Q: What is the target?

A: A DUF1508 domain-containing protein from Sphingobium indicum, or possibly one domain of it.

Q: The binder is a nanobody, numbered sequentially along its chain rather than by an antibody scheme.

The target sequence is: MSYYILAEKNERFGWTIQFGDKDKETVNAERDDYVSNGIKRKNLKVITAKSARKSDCDAAVASLNAKEA

The starting nanobody is: QVQLQESGGGLVQAGGSLRLSCAASERTLSIYRIGWFRQGPGKEREFAAAIRSSSDLTYYADSVKGRFTISRDNDKNTVYLQMNSLKPDDTAVYYCAANVGRRPFNVRAPSDWDYWGQGTQVTVSS

Co-folded model of the target and the binder:
């Protein structure tokens, strides 16, 4: 039911979707791999979407961007 | 344009092993991930394993975890799927796939993969 998204913050676009999976541990591993490749942890977040549908994932990221505006 | 060529399929007894190869036509720098899907008789194509081109990050379907190992040889632009403890349920056409560039991605979804090979048959007899 739940879907997990790795979001990355950048200077131009705010938080954007980079990866998603139904298994949270898989998304955590992707985040950790990003960090090991030089992406700062403060610029990464794992968040929850209602489903894997693009609209649900976009809504989750939009909510994240709204909270940090 | 990425072209992918699978090899190493064949007939094997249950409990046996096979190693599949996927050769890519381009250097790994233009490929972000290479993976394997499989399609058994009467079934939909399903995710098996994938590997990031530039790191040791690997992904496995629950059904193959612990039995299959994905690896890469960047010098040859080739990805390997070592399949151990094979079961009749592993019988399928195995497809190599690749995605290019970093973008929204679901590793389990065939529609998220940009390029596909022609497939290689693996048959596991009981």
């Amino acid at each position: 039911m739940s879907y997990y998204i790795l979001a990355e913050k950048n200077e131009r676009f705010g938080w954007t979707i980079q990866f998603g999976d139904k298994d949270k541990e898989t998304v955590n591993a992707e985040r950790d791999d990003y960090v090991s490749n030089g992406i700062k942890r403060k610029n990464l977040k794992v968040i929850t979407a209602k489903s894997a549908r693009k609209s649900d994932c976009d809504a989750a990221v939009a909510s994240l961007n709204a909270k940090e505006a | 344009q990425v072209q992918l060529q699978e090899s190493g399929g064949g007939l094997v007894q249950a409990g046996g092993s096979l190693r599949l190869s996927c050769a890519a036509s381009e250097r790994t720098l233009s490929i972000y991930r290479i993976g394997w899907f499989r399609q058994g008789p009467g079934k939909e194509r399903e995710f098996a394993a994938a590997i990031r081109s530039s790191s040791d990050l690997t992904y496995y379907a629950d059904s193959v975890k612990g039995r299959f190992t994905i690896s890469r040889d960047n010098d040859k632009n080739t990805v390997y799927l070592q399949m151990n403890s094979l079961k009749p349920d592993d019988t399928a056409v195995y497809y190599c796939a690749a995605n290019v560039g970093r973008r929204p991605f679901n590793v389990r979804a065939p529609s998220d993969w940009d390029y596909w090979g022609q497939g290689t048959q693996v048959t596991v007899s009981s």

Where is the site?

A: It spans a target helix carrying T26, A29, E30, D33 and Y34, strand residues including E8 and I17 to D21, and neighbouring loops. Every structure and binding outcome here comes from computation rather than experiment.

Q: The starting nanobody is the first baseline. In CDR3, P104 grazes target I17 and Q18, V107 rests on target F19, and R108 pairs with target D21 beside K22. Would P104→F/V107→Y/R108→S be considered affinity-maturing?

A: No, it is predicted to erode affinity, and no reliable pose emerges. Added bulk or the missing positive charge could be responsible, but the changes cannot be separated.

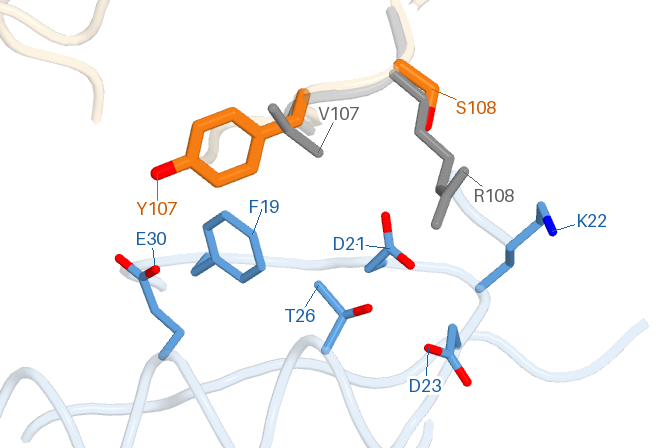
R108→S and V107→Y are overlaid on the earlier pose near target F19, D21 and K22, with old side chains gray, new ones orange and target residues blue. Each close-up shows one of several predicted models, with close polar atoms joined by dashes; some don't hold up in repeat predictions, and the text doesn't count them.

Q: F105 in CDR3 lies against target F19 and shares a backbone hydrogen bond with target G20. What does F105→Y do to affinity?

A: Reduces it, in the prediction, leaving the pose uncertain. The added hydroxyl may be hard to accommodate with the loop arranged this way.

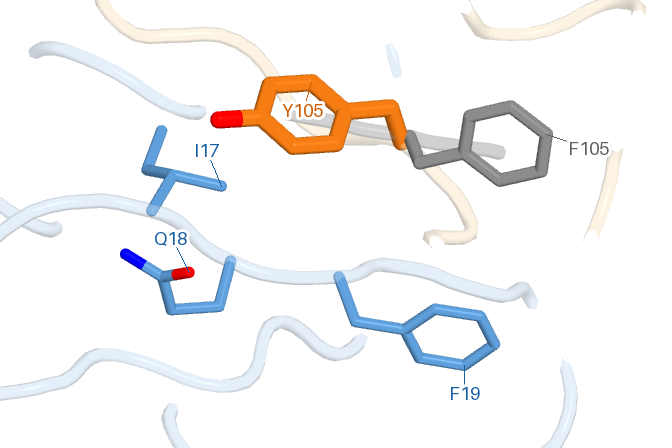
F105→Y is shown with target I17, Q18 and F19.

Q: Again, P104 skims target I17 and Q18 and V107 touches target F19, while D114, also in CDR3, has no lasting contact. After P104→H/V107→I/D114→N, does the binder bind more or less avidly?

A: More avidly, the model suggests, so this becomes the baseline. H104 bonds backbone to backbone with target Q18, I107 stays on target F19, and N114 remains uninvolved. Binder R103 and F105 gain hydrogen bonds to target I17 and Y3, although F105 leaves target F19 and binder R52 loses its salt bridge to target E30. Unlike proline, histidine has a backbone NH to donate, which may help the loop pair with the strand, but no single change can take the credit.

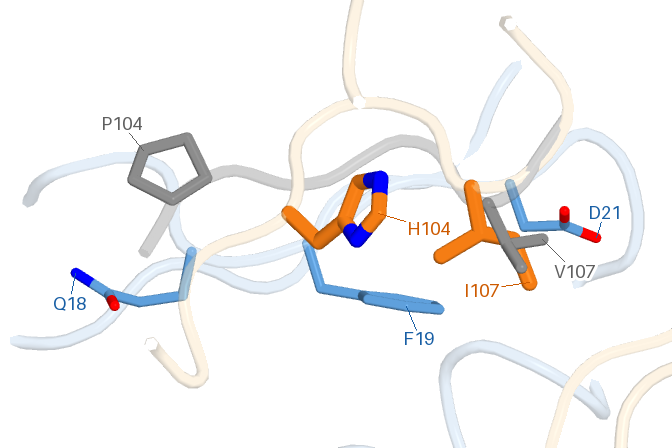
P104→H and V107→I are shown near target Q18, F19 and D21, with the old binder overlaid on the new pose.

Q: R33 in CDR1 touches target F19 and pairs with E30. In CDR3, R102 engages target E8 and Y34, and R103 engages target I17 and Q18. Categorise R33→M/R102→L/R103→Y.

A: Strongly affinity-reducing, as computed, with no dependable pose. Removing three arginines forfeits two salt bridges to an acidic surface, a plausible cause.

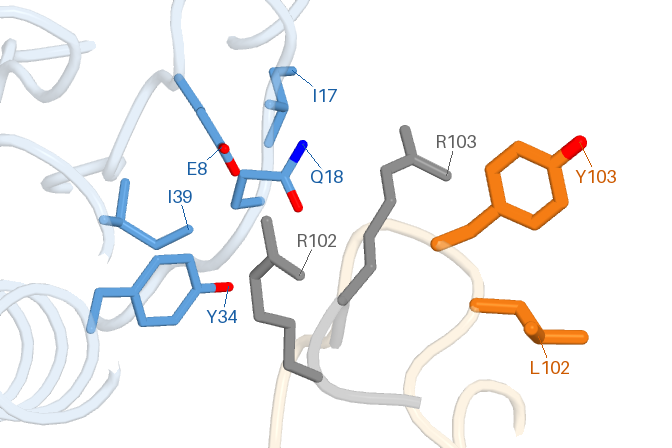
R102→L and R103→Y are overlaid on the earlier pose near target E8, I17, Q18 and Y34.

Q: Y32 in CDR1 brushes target E30, D33 and Y34, while R33 and R108 form salt bridges with target E30 and D21. What's Y32→T/R33→A/R108→Y likely to do to binding?

A: Likely diminish it greatly; the model cannot settle on a pose. Lost charge pairing is again a suspect, though no one change is isolated.

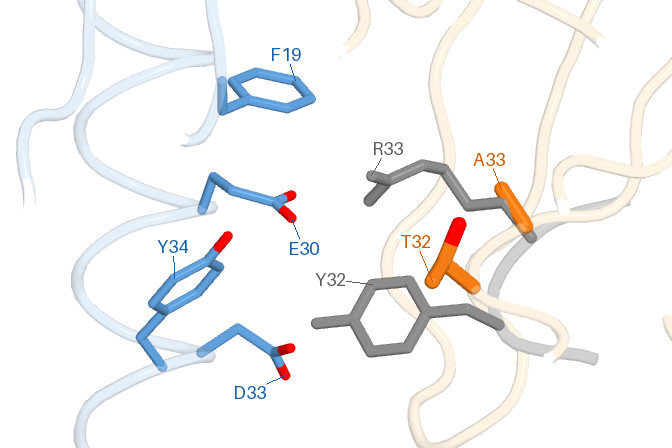
Y32→T and R33→A are overlaid on the earlier pose near target F19, E30, D33 and Y34.

Q: L57 in CDR2 nestles against target A29, E30 and D33. Would L57→N mature affinity?

A: No, predicted affinity falls and the pose becomes uncertain. Leucine probably covers the alanine and the carbon portions of the acidic side chains better than a shorter, polar residue can.

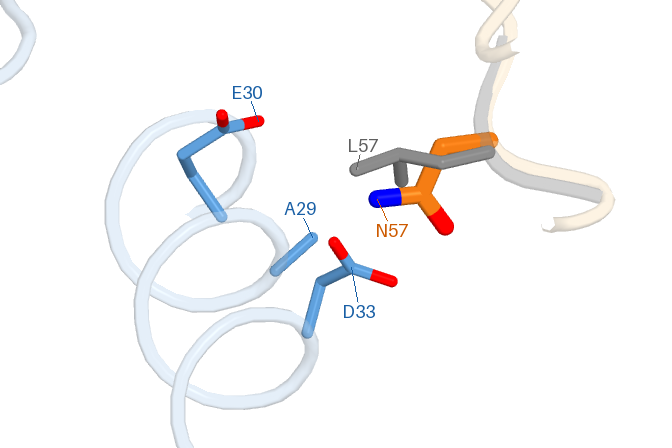
L57→N is shown with target A29, E30 and D33.

Q: R52 in CDR2 forms a salt bridge with target D33. What does R52→L do to affinity?

A: Reduces it sharply in the model, with no trustworthy pose. Leucine has neither the reach nor the charge to pair with aspartate, which suggests this position needs arginine's chemistry.

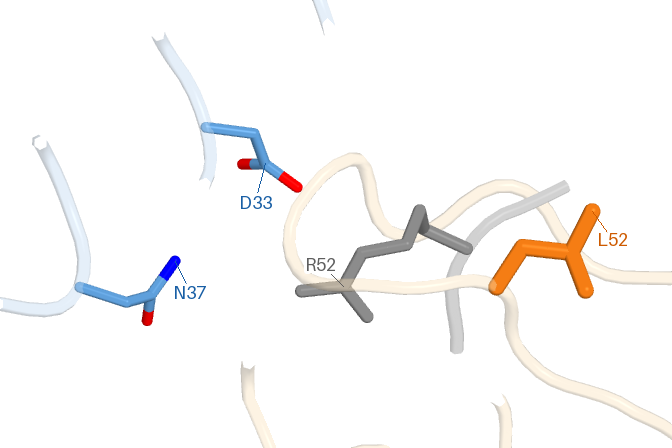
R52→L is shown with target D33 and N37.

Q: Y32 makes only glancing contact with target E30, D33 and Y34. After Y32→V alone, is binding more or less avid?

A: Less avid, by prediction, and the placement is unclear. Such light contacts hardly explain it; the ring may support the neighbouring binder loops.

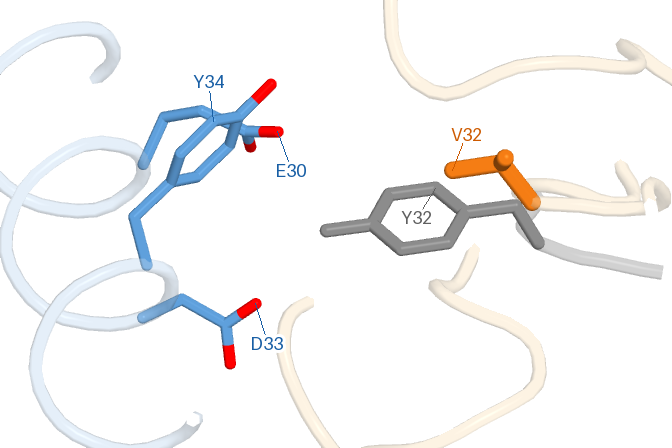
Y32→V is shown with target E30, D33 and Y34.

Q: Y59 in CDR2 touches target F19 and T26 and hydrogen-bonds to E30. R33 also holds target E30, and R103 bonds to the target's I17 backbone. Categorise R33→T/Y59→R/R103→P.

A: Heavily affinity-reducing, the prediction says, with no convincing pose. The new arginine does not compensate for what is removed, and proline may distort CDR3. The blame cannot be divided.

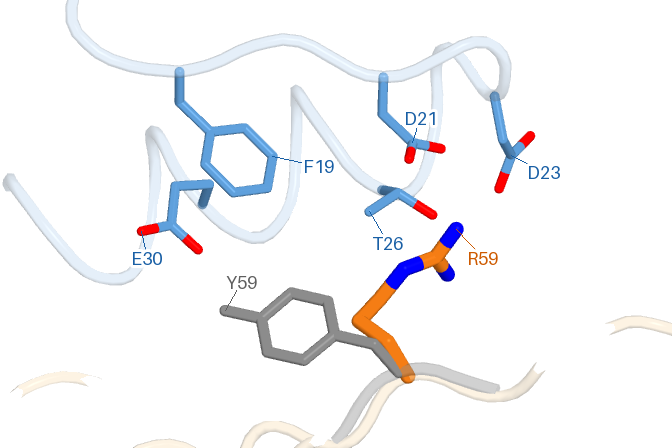
Y59→R is overlaid on the earlier pose near target F19, T26 and E30.

Q: In the current baseline, F105 sits against target I17, K54 and C57, and its backbone bonds to target Y3 and G20. What's F105→Y likely to do here?

A: Likely enhance binding, and it joins the baseline. Y105 keeps the bond to target Y3 and the contact with K54, while binder R52 regains target E30. The same change fared worse when the ring lay on target F19, so its new, more polar surroundings may suit a hydroxyl.

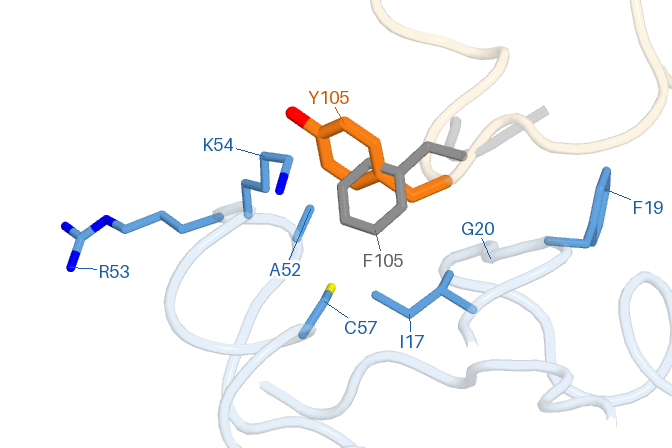
F105→Y is shown with target residues including I17, G20, K54 and C57.

Q: S53 in CDR2 has no persistent contact with the target. Would S53→W be affinity-maturing?

A: Yes, it is predicted to mature affinity, and it is carried forward. The tryptophan makes no regular contact either, so the interface does not explain the gain. It might steady CDR2.

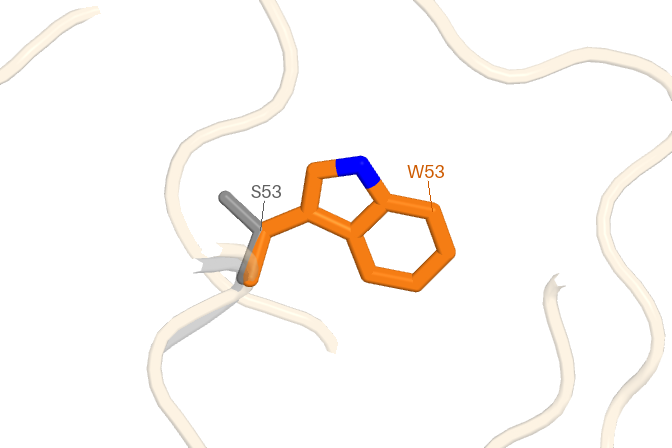
S53→W is shown, with no target residue close enough to draw.

Q: L29 in CDR1 and A109 and D112 in CDR3 all stay off the target. What does L29→S/A109→D/D112→E do to affinity?

A: Lowers it, as modelled. The new residues also stay clear. Binder S55 gains a hydrogen bond to target D33 and binder H104 touches target F19, so the contacts do not account for the loss.

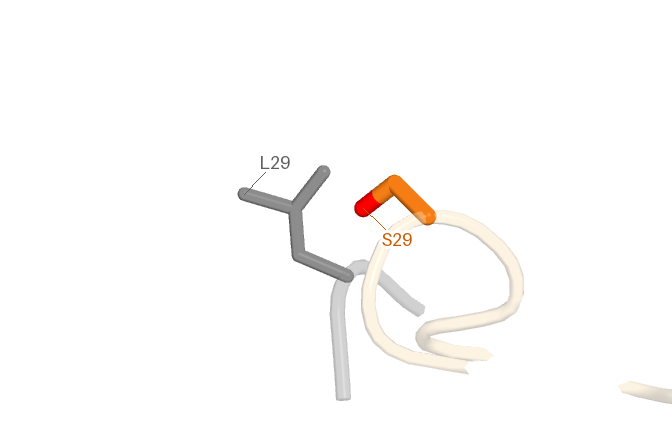
L29→S is shown, with no target residue nearby.

Q: V100 in CDR3 does not consistently touch the target. After V100→T, is binding more or less avid?

A: Less avid, according to the model. Threonine makes no contact either; any effect probably lies within the binder.

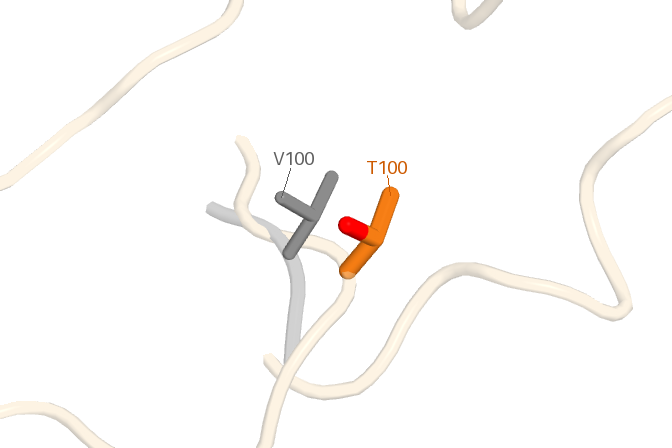
V100→T is shown, with no target residue within drawing range.

Q: Categorise L29→S by itself, at that same non-contacting CDR1 position.

A: Affinity-reducing, by prediction. The extra contacts with target D33 and F19 reappear, along with a backbone bond from binder Y105 to target G20. More contacts need not mean a better design; leucine may help hold CDR1 in shape.

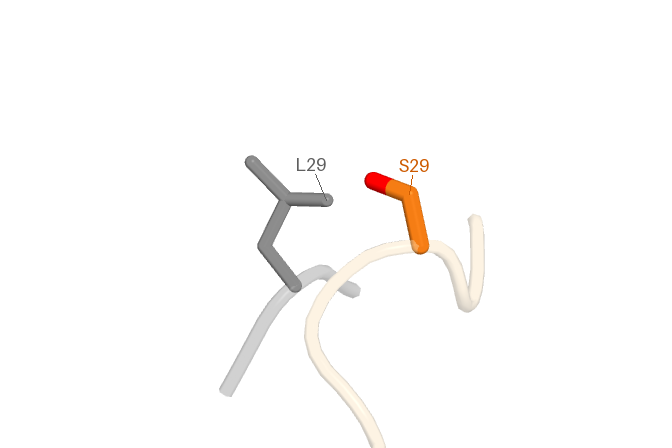
L29→S is shown without any neighbouring target residue.

Q: S111 in CDR3 has no stable target partner. What's S111→E likely to do to binding?

A: Likely diminish it. Glutamate finds no partner, though binder Y105 gains the backbone bond to target G20. The contacts offer no explanation.

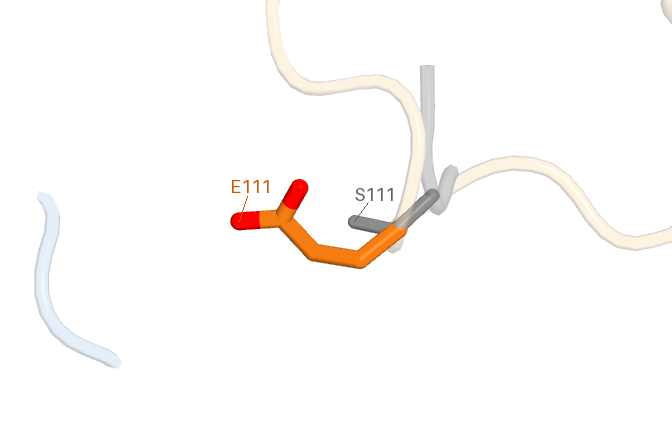
S111→E is shown, with no target residue close by.

Q: N99, like V100 and S111, lies in CDR3 without engaging the target. Would N99→Q/V100→T/S111→E mature affinity?

A: No, predicted affinity stays about flat, and the baseline stands. None of the three gains a contact. Two were unfavourable alone, so either glutamine offsets them or the effects do not simply add.

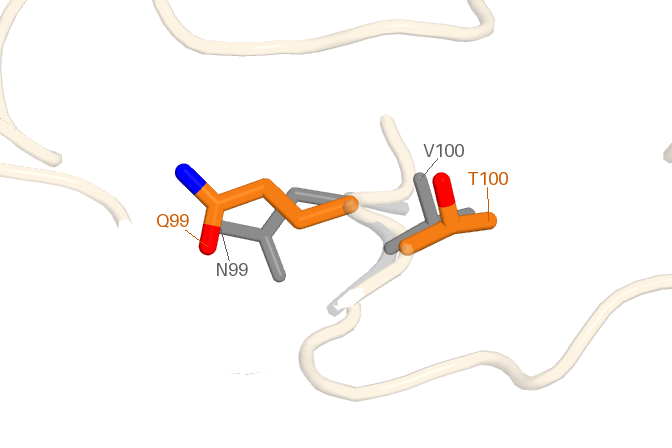
N99→Q and V100→T are shown, with no target residue near enough to draw.

Q: Back to L57, lying on target A29, E30 and D33. What does L57→A do to affinity?

A: Reduces it greatly in the prediction. Alanine loses hold of the helix, and new contacts from binder Y32 to target E30 and binder R102 to target I39 do not compensate. Together with the asparagine result, this suggests a need for hydrophobic bulk.

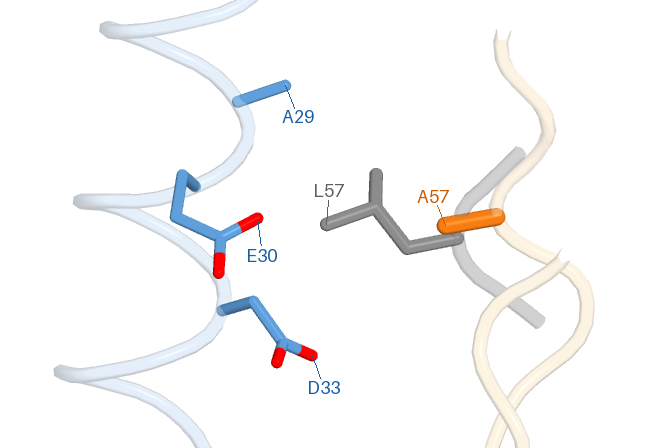
L57→A is shown with target A29, E30 and D33.

Q: Y59 rests on target F19 and T26, hydrogen-bonding to E30. After Y59→F, is binding more or less avid?

A: Much less avid, as computed. The ring keeps its packing but loses the bond to target E30, so the hydroxyl appears important. Binder R108 also loses a salt bridge to target D23. Binder S55 gains a bond to target D33 and binder D62 no longer sits by the like-charged target D23, but neither rescues the design.

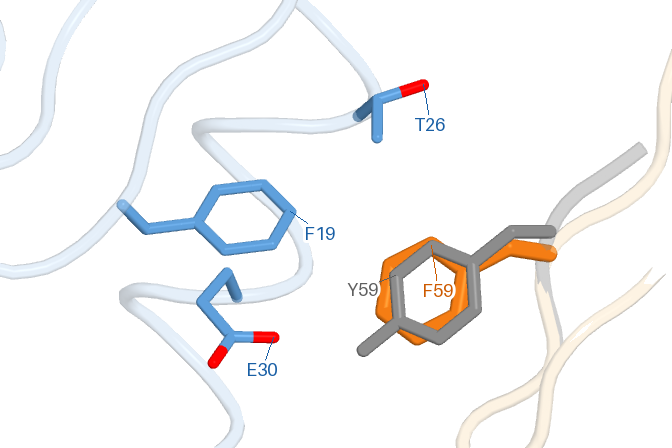
Y59→F is shown with target F19, T26 and E30.

Q: S55 in CDR2 just reaches target D33. Categorise S55→N.

A: Markedly affinity-reducing, in the model. Asparagine does hydrogen-bond to target D33, so the contacts leave this unexplained. The larger side chain may crowd the loop.

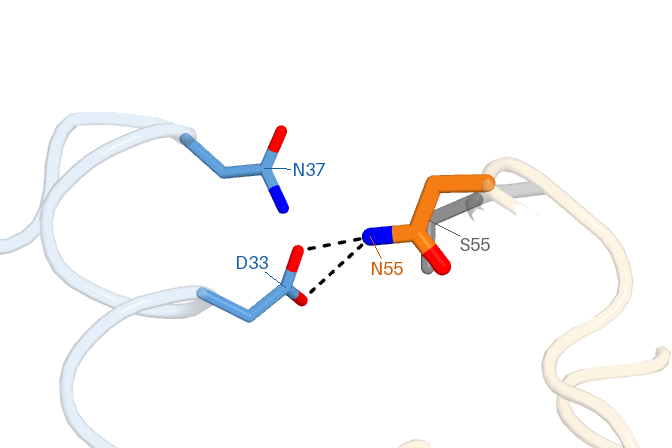
S55→N is shown with target D33 and N37.

Q: Which design is best overall?

A: The one carrying S53→W/P104→H/F105→Y/V107→I/D114→N. It is predicted to bind far better than the start, with a confidently modelled interface.

Its sequence is: QVQLQESGGGLVQAGGSLRLSCAASERTLSIYRIGWFRQGPGKEREFAAAIRWSSDLTYYADSVKGRFTISRDNDKNTVYLQMNSLKPDDTAVYYCAANVGRRHYNIRAPSDWNYWGQGTQVTVSS

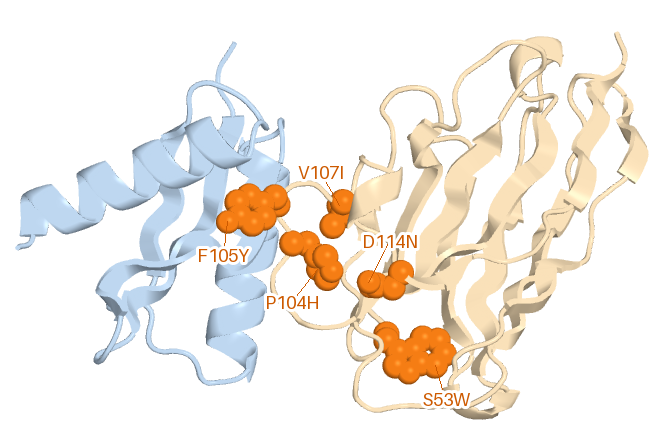
The final complex is shown with the target pale blue, the binder pale orange and the changed side chains as orange spheres.

Q: What does this target want from a binder?

A: The predictions favour positive charge facing its acids: binder R33 at target E30, R52 at D33, R102 at E8, and R108 at D21 and D23. Only R52 is tested alone. On the target helix, they favour hydrophobic bulk at binder 57 and a tyrosine at 59, whose hydroxyl reaches target E30.

Along the target strand, they favour backbone hydrogen bonding, supplied by binder H104 to target Q18 and G20, with R103 bonding to the target's I17 backbone and I107 covering target F19. With that loop in place, tyrosine is preferred at binder 105; in the final model it touches target I17, K54 and C57 and hydrogen-bonds to D58. Tryptophan at binder 53 is favoured without an evident contact.

They disfavour stripping the arginines, shrinking binder L57, removing the Y59 hydroxyl, placing asparagine at 55, and trimming L29 or Y32, even though those two scarcely meet the target.